# Fitting a minibinder to the helical face of an ABM domain

The surface covered by this binder lay mostly along two helices of an ABM domain-containing protein from Alteromonadaceae. Leucines, a valine, an alanine and a phenylalanine formed a nonpolar patch, bordered by histidines and glutamates. The 65-residue minibinder set two helices of its own against it.

Target sequence: MSVKRRRTFHLSGINPRQKKELMMTVCVIATARTSLSDAAKVTALFETLQEHSRKEEGCIQYDLGLREVDEEVEVLVMEQWTSQAALDDHMTLPHFTAFQEVSEGLIKDVTMHVYTLHS

Starting binder: MKKTEKEKEFEKRLKKYIENAEAALEMAALLYDMDPDPSRKKVEKILDIAAEYLEDALELVKENQ

Predicted structure:
Amino acid sequence: MSVKRRRTFHLSGINPRQKKELMMTVCVIATARTSLSDAAKVTALFETLQEHSRKEEGCIQYDLGLREVDEEVEVLVMEQWTSQAALDDHMTLPHFTAFQEVSEGLIKDVTMHVYTLHS
Amino acid sequence: MKKTEKEKEFEKRLKKYIENAEAALEMAALLYDMDPDPSRKKVEKILDIAAEYLEDALELVKENQ
Repeated sequence: MSVKRRRTFHLSGINPRQKKELMMTVCVIATARTSLSDAAKVTALFETLQEHSRKEEGCIQYDLGLREVDEEVEVLVMEQWTSQAALDDHMTLPHFTAFQEVSEGLIKDVTMHVYTLHS
Repeated sequence: MKKTEKEKEFEKRLKKYIENAEAALEMAALLYDMDPDPSRKKVEKILDIAAEYLEDALELVKENQ
């Protein structure tokens, strides 16, 4: 079978620091802007991403917020993951990678901040 | 109780590959709502994501006959 395959990076023997990181809950706060005219379609795209993200074993929270500012819409994504590894896996999955392709050119001013859950 | 743990693991993995392919196709279906004239390259990239998971699913079935 001659099909393009996604290259996976396998680490043999996870070191103690990586193991500790795998055990810590992480929080993500992300935002993106879109035009009012695109807002309904972009919101639907984020809702599809949310639906599939919530099915991941490592997903604790995946919630969307919306606000309207100066004829734009800002989408807020509030996420929690069981570990950094779970977040990393999330970003390799097809609902995420396809979302990136489909959303290209429709969203702007994307920010993403990752936190270790303190309490 | 009718299935071995190995059979349960196989079914879990297969279901996951199928679900991943479905997710990519769901995003692909939204593509034309987002962009009425997408480049063929973008269409190919999104379909390749789904195709890769389907090929993995097929290979898993063949390996577990």

Every structure and binding outcome here was predicted by computer, and none was measured. Each variant was built on the current lead, meaning the best design up to that point. Mutations were always in the binder, and target residues are identified as such.

## The edges of the interface

Predicted binding after Leu30Ala, Glu44Gln and Glu52Asp was about unchanged, so the starting design remained the lead. Leu30 had rested against target Leu45 and Thr48, whereas alanine only grazed the former, suggesting that this contact was dispensable. Positions 44 and 52 had no lasting target contact before or after.

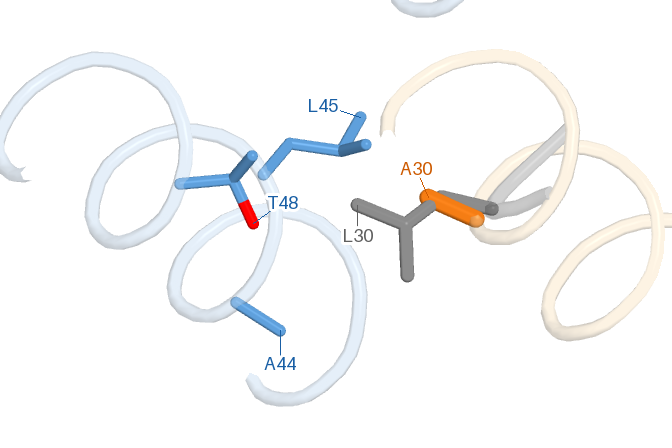
Leu30Ala beside target Leu45 and Thr48, with the old side chain gray, the new one orange and target residues blue. Only one of the repeated predictions is pictured each time, with dashes for its possible hydrogen bonds; the description keeps to bonds found in a majority of the models.

By the model's reckoning, the Lys12Gln and Asp33Phe variant was about as good a binder as the current lead, which stayed. Glutamine gave up a salt bridge to target Glu57, apparently at little cost, and Phe33 found no steady partner.

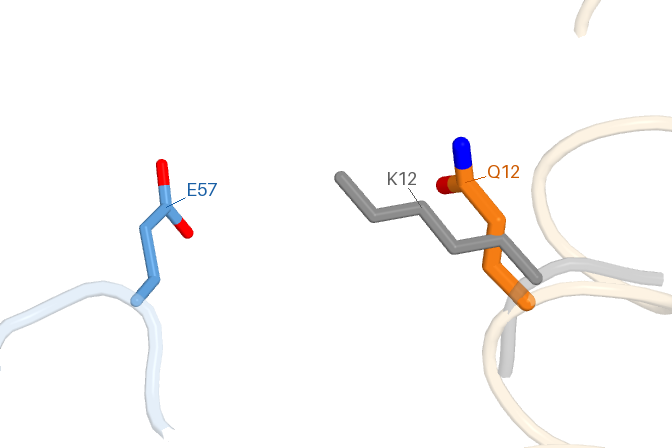
Lys12Gln near target Glu57.

The Glu44Arg, Tyr53Lys and Asp56Glu mutant honestly looked like a big step backward in the prediction. Only Tyr53 had touched the target, at Pro94. Aromatic rings sit well against proline, but the variant could not be placed reliably, leaving the cause open.

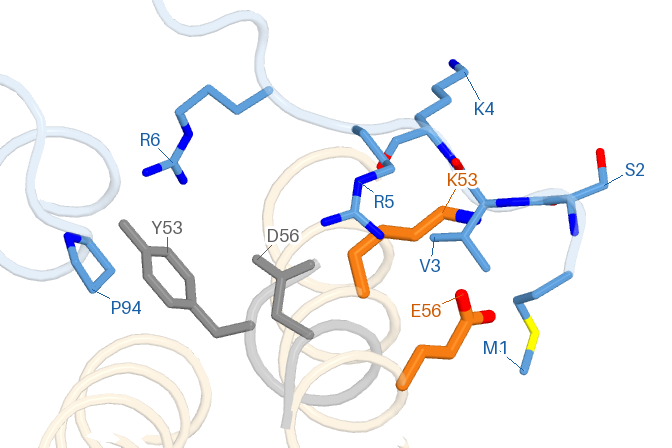
Tyr53Lys and Asp56Glu laid onto the earlier design's pose, with target Pro94 and Met1 through Arg6.

## The central patch and its rim

As a result of Met27Phe, predicted affinity rose sharply, and this variant became the lead. Methionine had touched target Thr48, Leu49, Ala98 and Phe99. Phenylalanine kept those and also reached target Leu45, His95 and Val102. The broad, rigid ring probably filled the space between the target helices more completely.

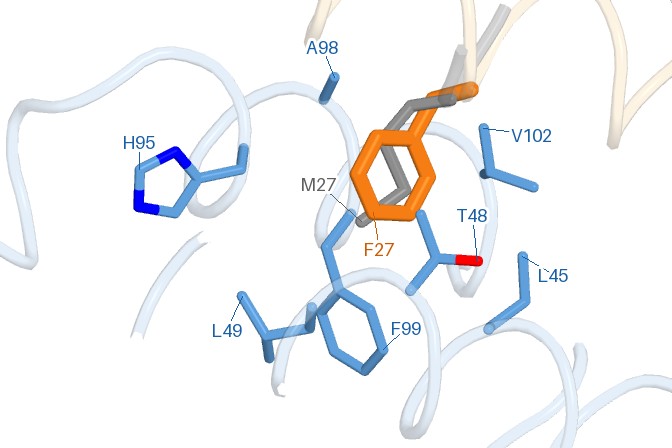
Met27Phe among target Leu45, Thr48, Leu49, His95, Ala98, Phe99 and Val102.

What Glu26Asp, Leu30Tyr and Ile46Met produced was much weaker modelled binding. Asp26 still hydrogen-bonded to target His52 and still sat near the like charge of target Glu51. Tyr30 added hydrogen bonds to target Thr48 and the Ala44 backbone, while Met46 traded target Glu101 and Val102 for Ala98. New salt bridges appeared, but Lys42 lost its hold on target Glu101, which may have mattered more.

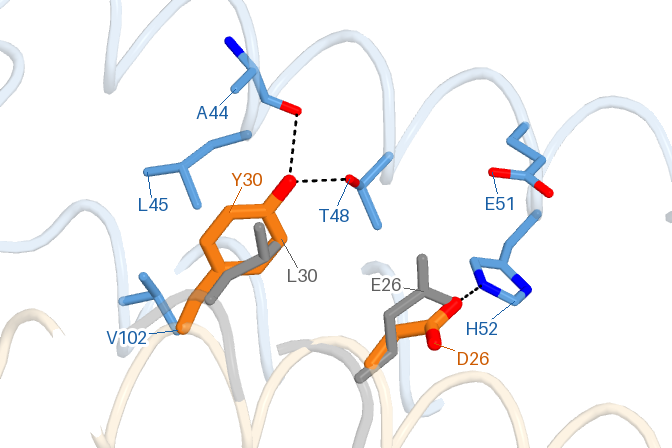
Leu30Tyr and Glu26Asp with target Ala44, Thr48, Glu51 and His52.

Computed binding after Leu31Gln and Lys42Glu was greatly reduced, and no dependable arrangement emerged. Leu31 had covered target Val102, and Lys42 had hydrogen-bonded to the backbone of target Glu101 and Glu104. A glutamate side chain cannot donate those bonds and would likely be repelled there, though the polar Gln31 may also have hurt.

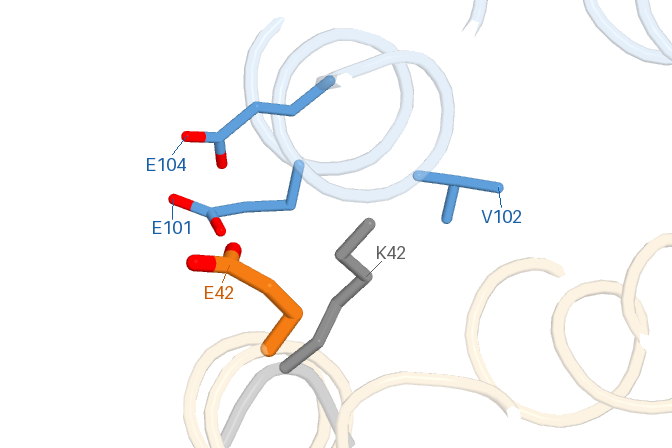
Lys42Glu laid onto the earlier design's pose, beside target Glu101, Val102 and Glu104.

The model judged the Asn20Trp and Leu30Thr variant a far weaker binder than the current lead. Trp20 kept target Pro94 and added Leu93, while Thr30 left target Leu45, touched Ala44 and hydrogen-bonded to Thr48. These contacts did not clearly explain the drop, although threonine is a poor helix former.

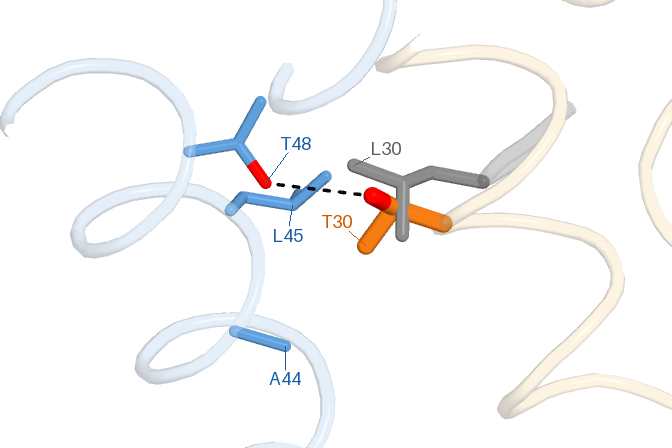
Leu30Thr beside target Ala44, Leu45 and Thr48.

## The second helix and its neighbors

Honestly, the Lys42Gln and Tyr53Ile mutant looked like a major predicted setback. It removed both the charge near target Glu101 and Glu104 and the ring against target Pro94. With no trustworthy complex to inspect, neither loss could be singled out.

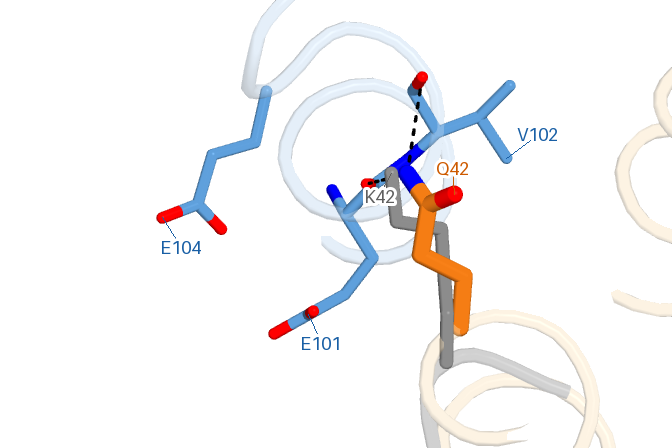
Lys42Gln with target Glu101, Val102 and Glu104.

As a result of Lys12Arg, Leu31Gly and Lys45Leu, much of the expected affinity was lost. The binder settled differently, with Leu45 against target Ala40, Lys41 and Ala44, whereas the lysine had lain against target Glu101. Arg12 made no steady contact. Glycine gave up the contact with target Val102 and may have loosened the first helix.

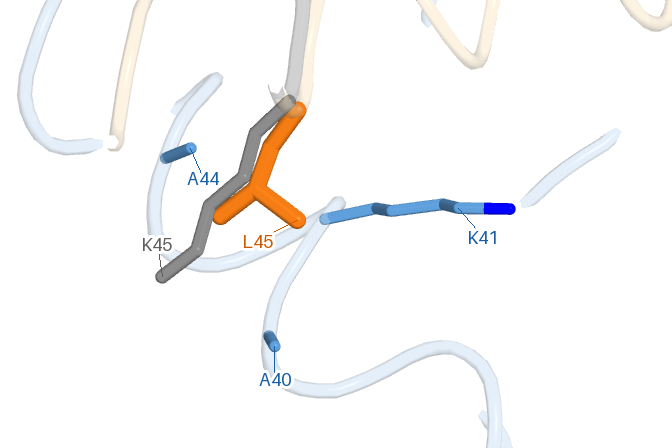
Lys45Leu near target Ala40, Lys41 and Ala44, with the old binder laid onto the new pose.

What Lys42Arg produced on its own was weaker predicted binding. Arginine bonded to the backbone of target Glu101 and Val102 instead of Glu101 and Glu104, and no longer nestled against target Glu101. Since the charge was kept, and Lys45 even gained a salt bridge, lysine's slimmer tip probably fitted this spot better.

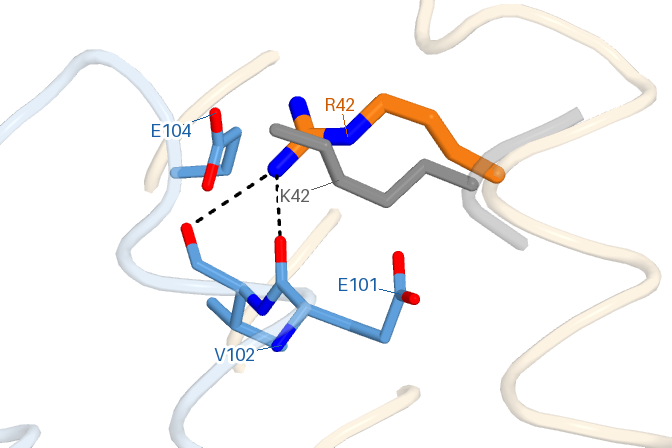
Lys42Arg beside target Glu101, Val102 and Glu104.

Modelled binding after Lys3Glu and Ile49Met improved, and both were carried forward. Position 3 had no stable contact either way. Met49 kept target Thr97 and Ala98 but let go of Pro94, while salt bridges formed from Lys12 to target Glu57 and from Lys45 to target Glu101. Both bridges had also appeared in a weaker variant, so they were at best a partial explanation.

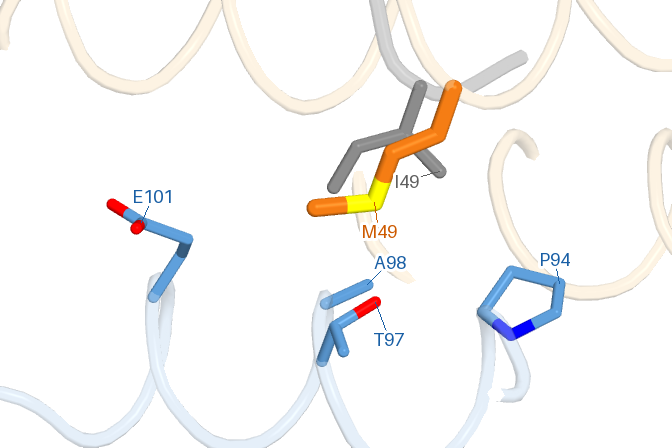
Ile49Met with target Pro94, Thr97, Ala98 and Glu101.

## Across both helices and the connecting loop

By the model's reckoning, the Lys16Ile, Phe27Tyr and Met49Phe variant bound far more weakly than the current lead. Ile16 lost a glancing contact with target Glu57, and Phe49 kept methionine's partners. Tyr27 hydrogen-bonded to the backbone of target Leu45 and Leu49 but lost nonpolar contact with the latter. Burying a hydroxyl in this greasy pocket was a plausible cost.

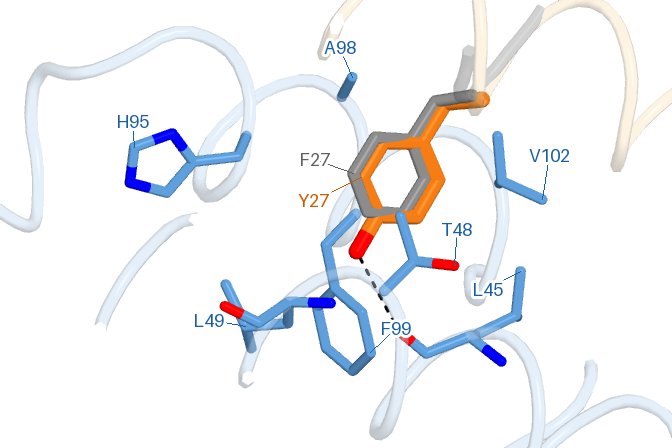
Phe27Tyr among target Leu45, Leu49, His95 and Phe99.

The Leu30Arg, Ile46Tyr and Asp56Asn mutant frankly looked like a long step backward in the model. Arg30 hydrogen-bonded to target Thr48 and Tyr46 to target Glu101, while Asn56 stayed unengaged. However, Phe27 lost target Leu49, Met49 lost target Thr97, and Lys42 lost its bond to the backbone of target Glu101. The bulkier newcomers may have displaced better contacts.

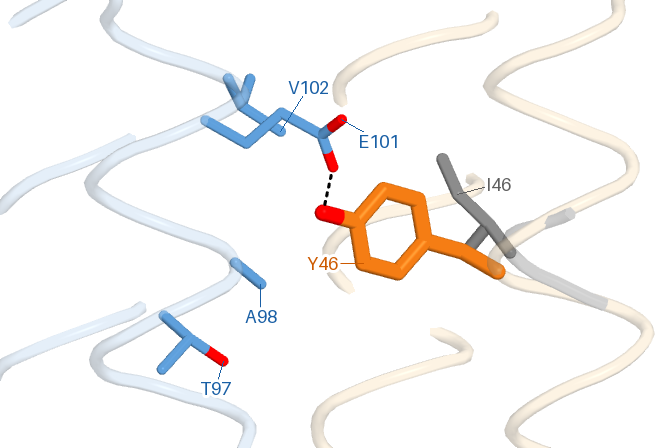
Ile46Tyr near target Ala98, Glu101 and Val102, with the old binder laid onto the new pose.

As a result of Met34Ile, Asp35Tyr and Tyr53Gln, predicted affinity was gained, giving a new lead. Ile34 stayed against target Lys41 and Leu45, though it gave up a backbone hydrogen bond and contact with target Val102. Gln53 still met target Pro94, so a ring was apparently unnecessary there. In the loop, where aspartate had lacked a partner, Tyr35 lay against target Val102 and Leu106 and bonded to the backbone of target Val102 and Glu104. That made it the likeliest contributor, although it was never tested alone.

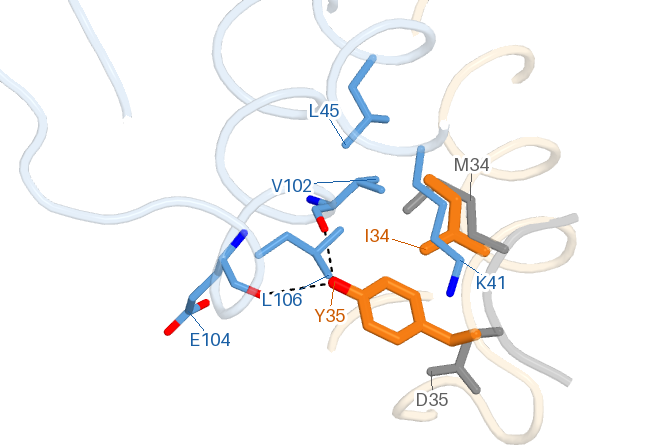
Met34Ile and Asp35Tyr with target Lys41, Leu45, Val102, Glu104 and Leu106.

What Ala23Gln, Phe27Trp and Lys45His produced was weaker computed binding. Gln23 and Trp27 added hydrogen bonds to target His95 and His52, respectively, while His45 replaced the salt bridge to target Glu101 with a hydrogen bond. Leu30 lost target Leu45 and Ile46 lost target Glu101, hinting at an overfilled center.

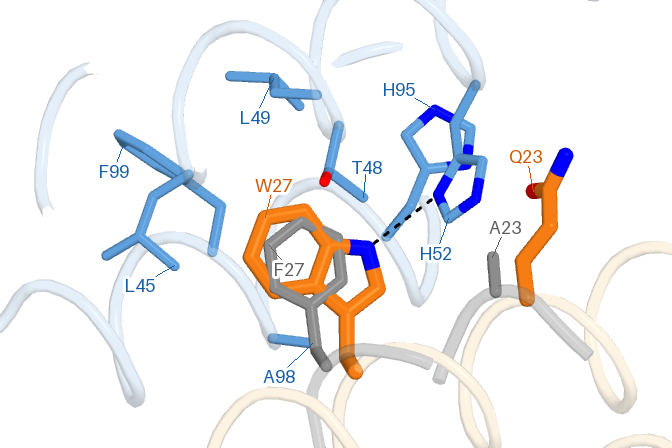
Phe27Trp and Ala23Gln among target Leu49, His52, His95 and Phe99.

Predicted binding after Ile34Glu and Lys42Asn fell steeply. Glu34 lost the nonpolar contact with target Leu45, and the short Asn42 only brushed target Glu101. Tyr35 also lost both its bonds to the target backbone, suggesting that these neighboring contacts depended on one another.

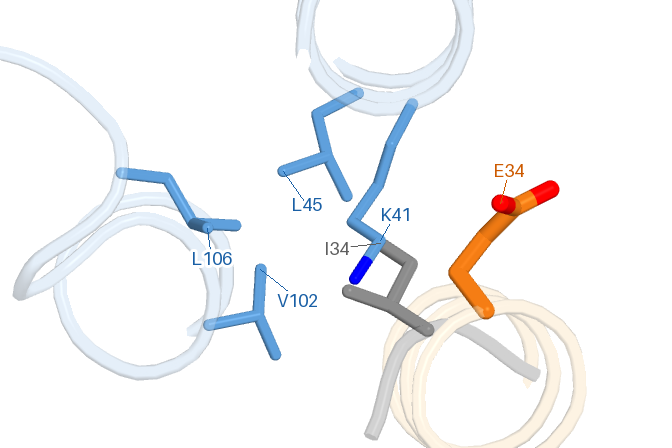
Ile34Glu beside target Lys41, Leu45, Val102 and Leu106.

## The interface as a whole

The best design carried Lys3Glu, Met27Phe, Met34Ile, Asp35Tyr, Ile49Met and Tyr53Gln. It was predicted to bind far better than the starting design, with a confidently modelled interface.

Final binder: MKETEKEKEFEKRLKKYIENAEAALEFAALLYDIYPDPSRKKVEKILDMAAEQLEDALELVKENQ

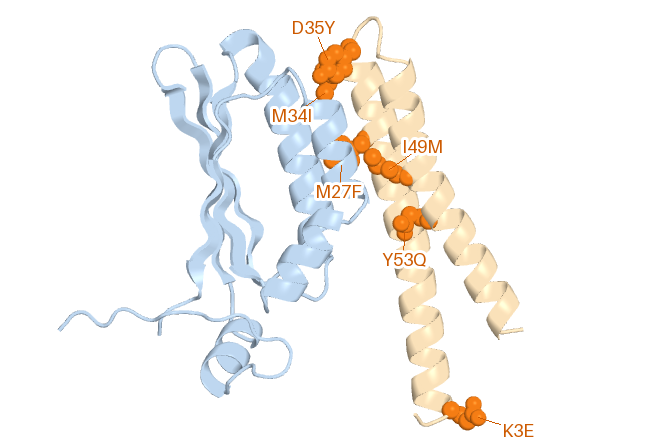
The final complex, with the target pale blue, the binder pale orange and side chains that differ from the start as orange spheres.

The predictions most clearly favored phenylalanine at binder position 27, filling the nonpolar pocket, and lysine at 42, reaching the backbone of target Glu101 and Glu104. Only these two positions were tested by single mutations. Grouped mutations supported tyrosine at 35, nonpolar side chains at 31, 34, 46 and 49, and lysine at 45 opposite target Glu101. Alanine at 30 and glutamine at 12 or 53 were tolerated.

The predictions argued against replacing Lys42, even with arginine. Less directly, they disfavored tyrosine or tryptophan at 27, glutamine or glycine at 31, and tyrosine, threonine or arginine at 30. Extra hydrogen bonds around the center repeatedly accompanied weaker predicted binding, so the favored design kept a snug nonpolar core and made its polar contacts at the rim.